# Nanobody mutations against a DUF192 domain-containing protein

The target is a DUF192 domain-containing protein from Roseibium aggregatum.

Target sequence: MAAGGEIPLPTEDLTIATEKGPQQFTVEVAATDEQKAKGLMFRERMALNQGMLFLFQAAGERYFWMKNTPLSLDIIFIDDRGSIISIAEGTTPYSETVIPSQGAAKYVLELLAGTSRRLGIKPGDQVQSSSIK

Starting nanobody, numbered sequentially along the chain: QVQLVESGGGLVQAGGSLRLSCAASGSVSRIYIMGWYRQAPGKQRDFLAVISRGGSASYADSVKGRFTISRDNAKNTAYLQMNSLKVEDTAVYYCAASRAPPLSIEYWGQGTQVTVSS

Computed backbone of the complex, before any changes:
Amino acid sequence: MAAGGEIPLPTEDLTIATEKGPQQFTVEVAATDEQKAKGLMFRERMALNQGMLFLFQAAGERYFWMKNTPLSLDIIFIDDRGSIISIAEGTTPYSETVIPSQGAAKYVLELLAGTSRRLGIKPGDQVQSSSIK
Amino acid sequence: QVQLVESGGGLVQAGGSLRLSCAASGSVSRIYIMGWYRQAPGKQRDFLAVISRGGSASYADSVKGRFTISRDNAKNTAYLQMNSLKVEDTAVYYCAASRAPPLSIEYWGQGTQVTVSS
Repeated sequence: MAAGGEIPLPTEDLTIATEKGPQQFTVEVAATDEQKAKGLMFRERMALNQGMLFLFQAAGERYFWMKNTPLSLDIIFIDDRGSIISIAEGTTPYSETVIPSQGAAKYVLELLAGTSRRLGIKPGDQVQSSSIK
Repeated sequence: QVQLVESGGGLVQAGGSLRLSCAASGSVSRIYIMGWYRQAPGKQRDFLAVISRGGSASYADSVKGRFTISRDNAKNTAYLQMNSLKVEDTAVYYCAASRAPPLSIEYWGQGTQVTVSS
């Protein structure tokens, strides 16, 4: 059966180890520069257990924004060991205000706004998936 | 290639003010973000402030209300106005520059010392 005119992003299971126990998500993976630049732009819906994981080749200071992004998100910055460095909670849709990682991040995880508070996700928590060792 | 040169550091009494400058040169057309960080002896480098080409700024909680970042795009220069300085603000202050999110390339200056005496 022939696919449509676009190739969807790959997905993978992702777990965050929190004080409330493991929290599981199914995340789209943005690995190329084009995929990362688009991110969740123009996305109007996302399930509570879904998100997007951004992969970088090396740890470094990361700068994100909500340009063209209708969903309010929690932006979670993750170091090269899979540990959460910082969380920008409840980001403003469409804002071009720059959001820094405030530390060397190799991965960035975007979830629906409020997810971090609801599930007790905090800096220092360990994130695991096939793309994060 | 981008070079960043900080200036304006020095010794200042607690409660005083200091203004840092960071001049960018080289391939500056690619710079979207300029920012300031600092590193105190024995500590990790801390984020302080970032400003976009359009003038939108973000600050670390520890410096909100005391520090102000600004930029002059014509001069490719960013500034950090530091007021109500405290002894704990003593550090080497670094300028940073990057491309637009999330495809940024990060550049660092060599740093300028700020020492706040009691």

All structures and outcomes here are computed predictions, and none rests on measurement.

## Round 1: S52T and S58T

Should the binder carry S52T and S58T, its predicted affinity rises. In CDR2, Thr52 rests against target Val98, which the serine only grazes. Thr58 preserves a hydrogen bond to that valine's backbone and also reaches target Pro100, while binder Val50 loses that proline. The added methyl groups plausibly suit this nonpolar patch, although their contributions cannot be separated. This variant becomes the incumbent, the best design so far.

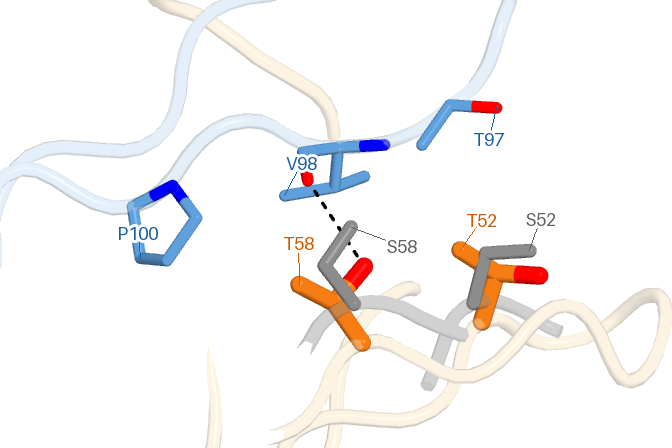
S58T and S52T near target Thr97, Val98 and Pro100, with old side chains gray, new ones orange and target residues blue. The close-ups each come from a single predicted structure, whose polar contacts are dashed; the discussion ignores those that don't recur across predictions.

## Round 2: A100E

With the incumbent as the baseline, A100E raises predicted affinity. Both alanine and glutamate at this CDR3 position lie against target Trp65, so the contacts do not explain the gain. The longer side chain may cover the ring better. Glu100 is carried forward.

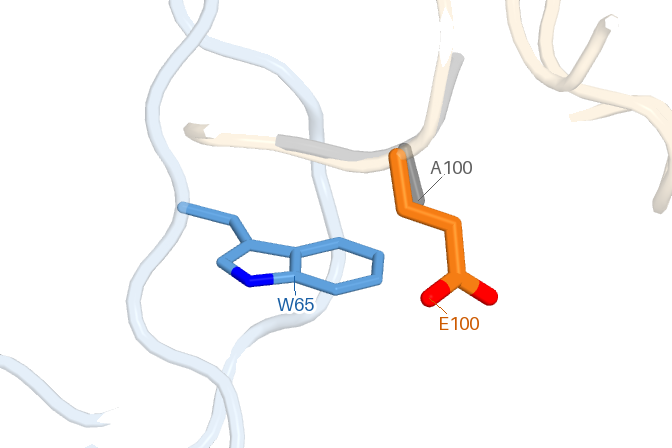
A100E beside target Trp65.

## Round 3: A96T and P101F

Grafting A96T and P101F onto the incumbent loosens its modelled grip. Thr96 gains only a marginal contact with target Tyr63. Binder Pro101 touches target Tyr63, Phe64 and Trp65, whereas phenylalanine keeps only Trp65 and adds Ala37. Binder Ser98 also loses Tyr63. Among other shifts, binder Glu100 forms a salt bridge with target Lys67, but the poorer fit to the aromatic stretch may outweigh it. Neither mutation is kept.

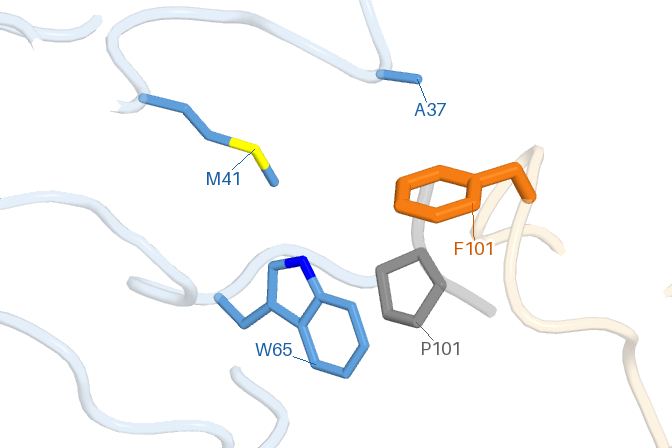
P101F near target Ala37, Met41 and Trp65, with the old binder laid onto the new pose.

## Round 4: L103W

L103W is expected to weaken the complex greatly. Leucine at this CDR3 position contacts target Asp33. Tryptophan additionally reaches target Lys36, Ala37, Phe56 and Phe64, and forms a backbone hydrogen bond with Tyr63. However, binder Ser98 and Pro101 both lose Tyr63, and Pro101 loses Phe64. In this background, the bulky ring appears to gain contacts at its neighbors' expense. Leu103 stays.

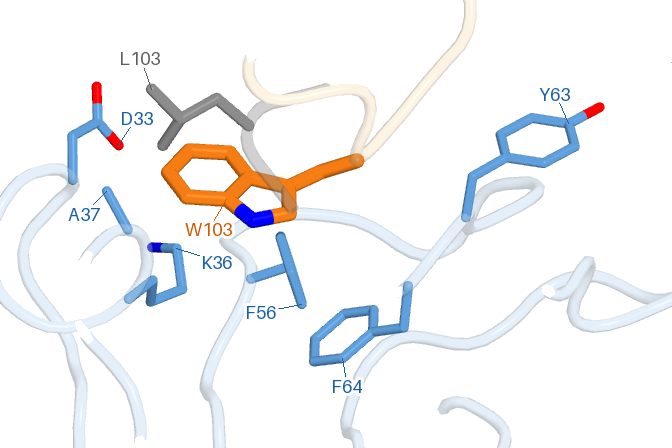
L103W among target Asp33, Lys36, Ala37, Phe56, Tyr63 and Phe64.

## Round 5: T58S and P102V

For T58S with P102V, predicted affinity is severely compromised. The variant has no reliable placement on the target, so its contacts are unknown. In the incumbent, Thr58 touches target Val98 and Pro100, and CDR3 Pro102 sits against target Lys36, Ala37 and Phe64. Since the starting design binds in the model with Ser58, loss of the rigid proline is the likelier cause, though unproven. The pair is discarded.

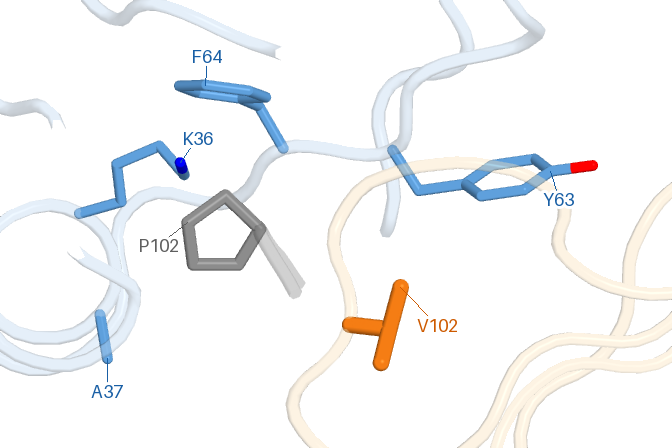
P102V near target Lys36, Ala37, Tyr63 and Phe64, with the variant laid onto the earlier design's pose.

## Round 6: S56I and S104G

With S56I and S104G introduced, computed affinity rises. In CDR2, Ser56 only skims target Thr97, whereas isoleucine lies against both Glu96 and Thr97, presumably meeting their nonpolar portions. Gly104 gives up the serine's faint contacts with target Glu61, Arg62 and Tyr63, but may let CDR3 settle more easily. Binder Val50 replaces Thr52 against target Val98. Either mutation could be responsible, and both join the incumbent.

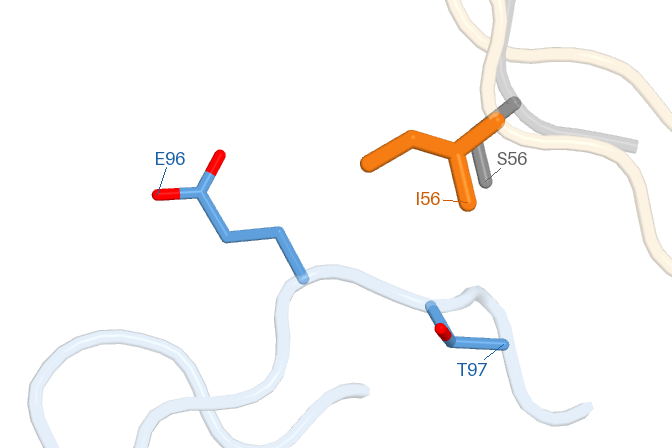
S56I beside target Glu96 and Thr97.

## Round 7: L103W

Should the updated incumbent carry L103W, its predicted affinity holds roughly steady. Leucine now touches target Asp33 and Ala37. Tryptophan keeps Asp33, loses Ala37 and again makes a backbone hydrogen bond with target Tyr63, this time leaving its neighbors' contacts intact. The adjacent Gly104 may help accommodate the ring, although Ile56 is also new since round 4. Without a gain, Leu103 remains.

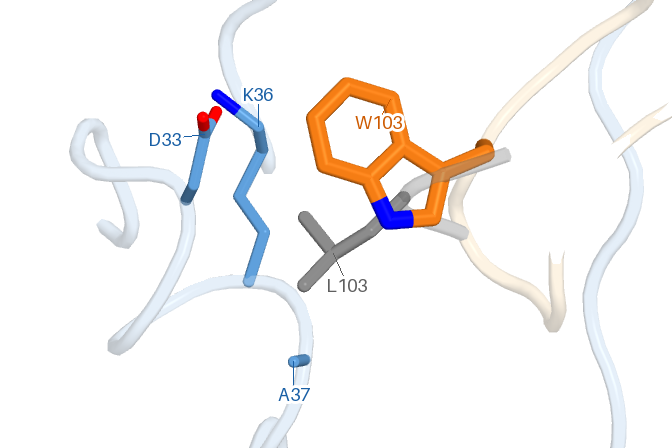
L103W near target Asp33, Lys36 and Ala37.

## Round 8: I56Y and E106V

Against the incumbent, I56Y with E106V keeps predicted affinity near baseline. Tyr56 only brushes target Glu96 and Thr97, and binder Thr58 loses target Pro100. In CDR3, Val106 retains the contact with target Glu61, adds Tyr63 and removes a negative charge beside an acidic residue. A loss in CDR2 may cancel a gain in CDR3. Neither mutation is adopted.

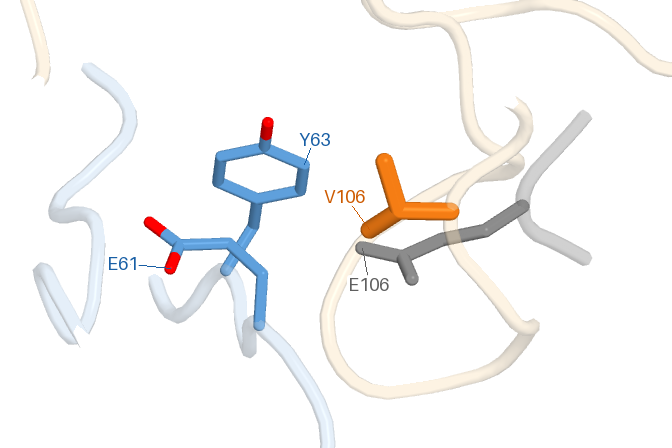
E106V beside target Glu61 and Tyr63.

## Round 9: P102W

Grafting P102W onto the incumbent sharply loosens its predicted grip. Tryptophan keeps target Ala37 and gains a backbone hydrogen bond with Tyr63, but loses the proline's contacts with Lys36 and Phe64. Binder Ser98, Glu100 and Pro101 also lose target Tyr63, Trp65 and Phe64, respectively. This suggests that the compact proline both fits its site and shapes the surrounding loop. Pro102 is retained.

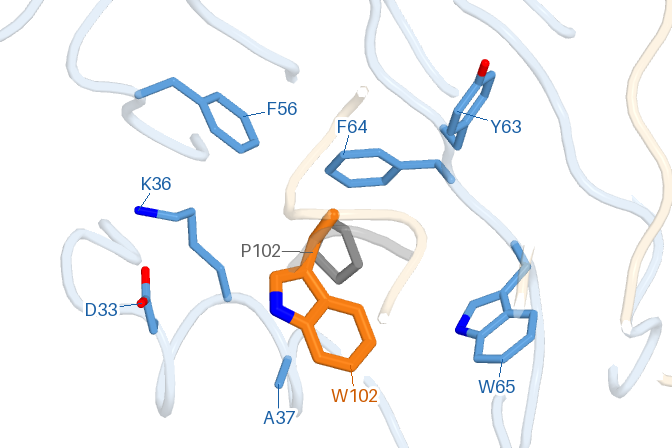
P102W among target Asp33, Lys36, Ala37, Phe56, Tyr63, Phe64 and Trp65.

## Round 10: E100Y and P102I

E100Y with P102I is expected to weaken the complex substantially. No dependable binding arrangement emerges, so new contacts cannot be assigned. The replaced residues contact target Trp65 (from Glu100) and Lys36, Ala37 and Phe64 (from Pro102). The result fits a need for proline at 102, although Tyr100 may share the blame. The incumbent stands.

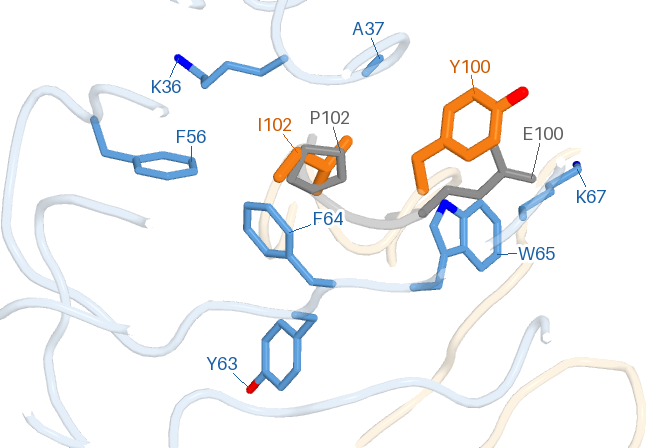
P102I and E100Y with target Lys36, Ala37, Phe56, Tyr63, Phe64, Trp65 and Lys67.

## Round 11: Y32F and E100S

For Y32F with E100S, computed affinity is heavily compromised, and the binder's position becomes uncertain. Both original residues, Tyr32 in CDR1 and Glu100 in CDR3, lean on target Trp65. Removing the tyrosine hydroxyl while shortening the glutamate may unsettle that site, but neither change is isolated. Both are dropped.

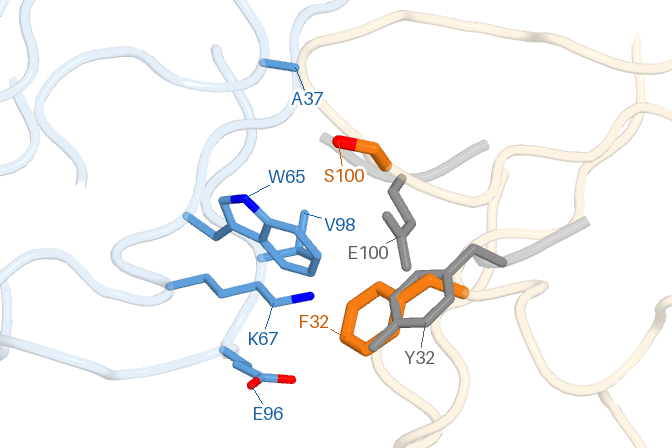
Y32F and E100S with target Ala37, Trp65, Lys67, Glu96 and Val98.

## Round 12: E100I

With E100I introduced, predicted affinity falls. Glutamate rests against target Trp65, whereas isoleucine makes no stable contact, so hydrophobicity alone is evidently insufficient. Glutamate may also benefit from the positive charge of target Lys67, although their salt bridge appears only in round 3. Glu100 stays.

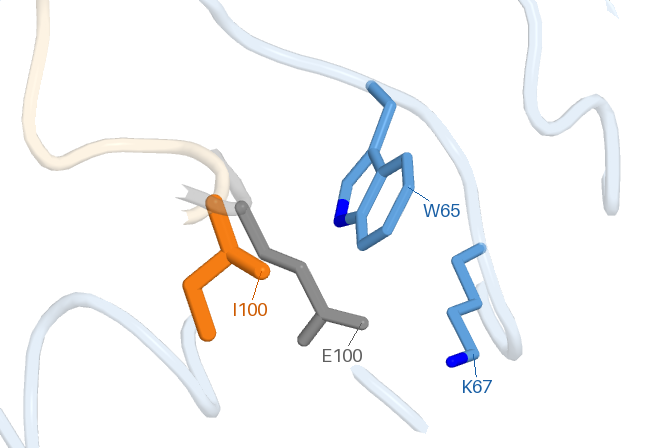
E100I near target Trp65 and Lys67.

## Round 13: I105V

Should the binder carry I105V, its predicted affinity rises. Ile105 in CDR3 has no lasting target contact. Valine touches target Glu61 and Tyr63 and forms a backbone hydrogen bond with Glu61. Binder Leu103 gains a backbone hydrogen bond with Tyr63, and framework Trp108 reaches Glu61. The smaller side chain probably lets the two backbones approach in a strand-like pairing. Val105 enters the incumbent.

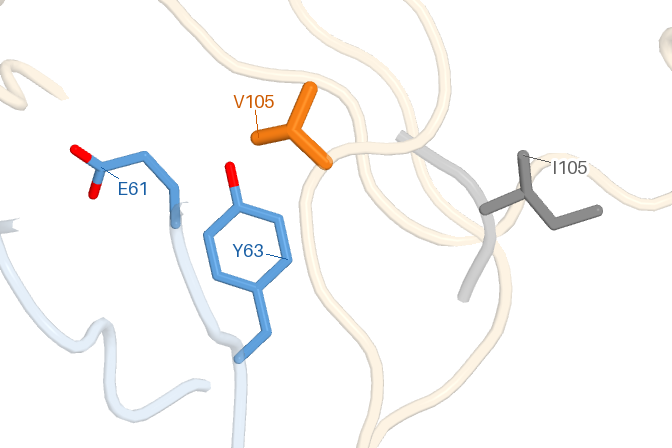
I105V beside target Glu61 and Tyr63, with the old binder laid onto the new pose.

## Round 14: E100M and P101L

Relative to the incumbent, E100M with P101L lowers predicted affinity. Met100 loses target Trp65, while Leu101 preserves the proline's contacts with target Tyr63, Phe64 and Trp65. Binder Ile33, Ser98 and Pro102 lose target Val98, Tyr63 and Phe64, respectively. A shift in the loop is plausible, but could stem from either mutation. Neither is carried forward.

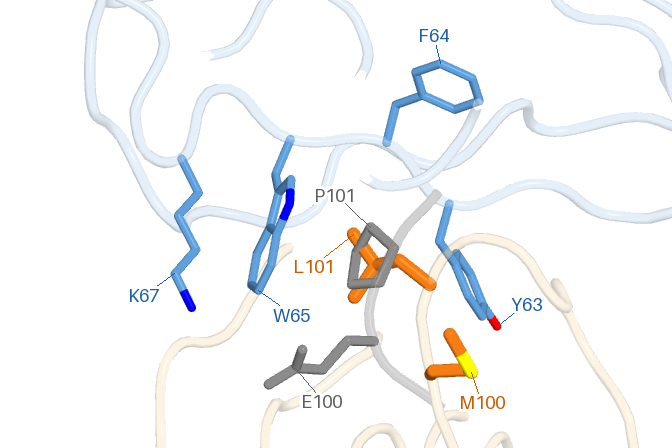
P101L and E100M with target Tyr63, Phe64, Trp65 and Lys67.

## Round 15: S98N and L103Q

Grafting S98N and L103Q onto the incumbent loosens its modelled grip. In CDR3, Asn98 touches target Tyr63 as serine does. Gln103 lacks the leucine's backbone hydrogen bond and only grazes target Asp33 and Tyr63, while binder Trp108 loses target Glu61. Disturbed backbone pairing is a reasonable explanation, though Asn98 may contribute. The incumbent is unchanged.

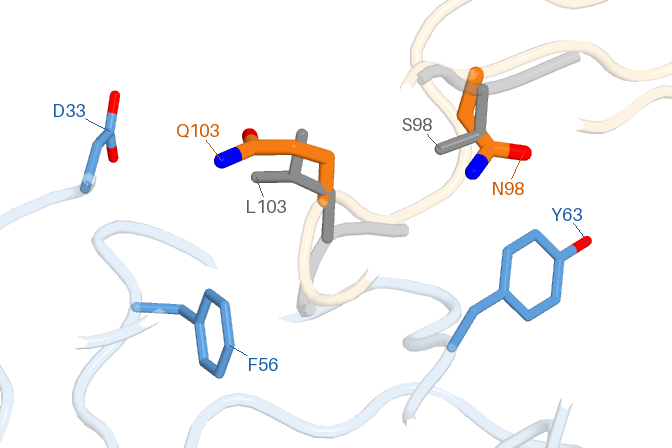
L103Q and S98N with target Asp33, Phe56 and Tyr63.

## Final design: S52T, S56I, S58T, A100E, S104G and I105V

The best design is the round 13 variant, with a confidently modelled interface and much stronger predicted binding than the start.

Final sequence: QVQLVESGGGLVQAGGSLRLSCAASGSVSRIYIMGWYRQAPGKQRDFLAVITRGGIATYADSVKGRFTISRDNAKNTAYLQMNSLKVEDTAVYYCAASREPPLGVEYWGQGTQVTVSS

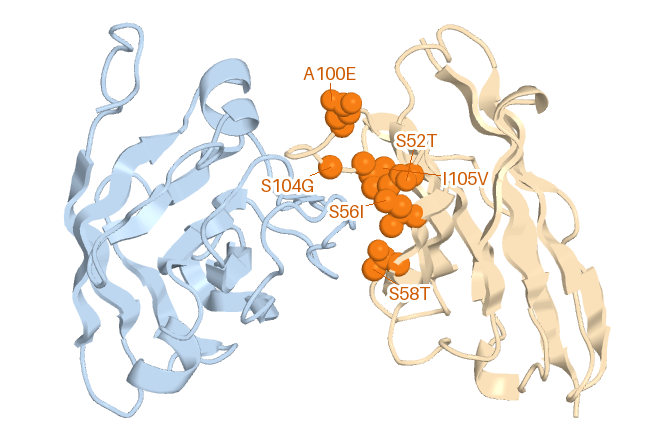
The final complex, with the target pale blue, the binder pale orange and side chains that differ from the start as orange spheres.

## What the predictions favor

The predictions favor close coverage of target Tyr63, Phe64 and Trp65. Binder Ile33, Tyr37, Val50 and Ser98 surround Tyr63, with Tyr37 providing a hydrogen bond, while Tyr32 and Glu100 meet Trp65. Compact prolines suit binder positions 101 and 102, the latter also reaching the helical target residues Lys36 and Ala37. Leu103 and the small Val105, with glycine between them, pair through their backbones with target Tyr63 and Glu61.

Along the target loop from Glu96 to Gln102, the favored design presents mostly nonpolar surfaces from binder Phe47, Val50, Ile56 and Thr58, the last also hydrogen bonding to the backbone of target Val98.

The predictions argue most strongly against replacing binder Pro102. They also disfavor isoleucine at 100 and every tested pair that replaces Pro101 or Glu100. Tryptophan at 103 is neutral at best, and added bulk in CDR3 is best avoided where it displaces neighbors from the target's aromatic stretch.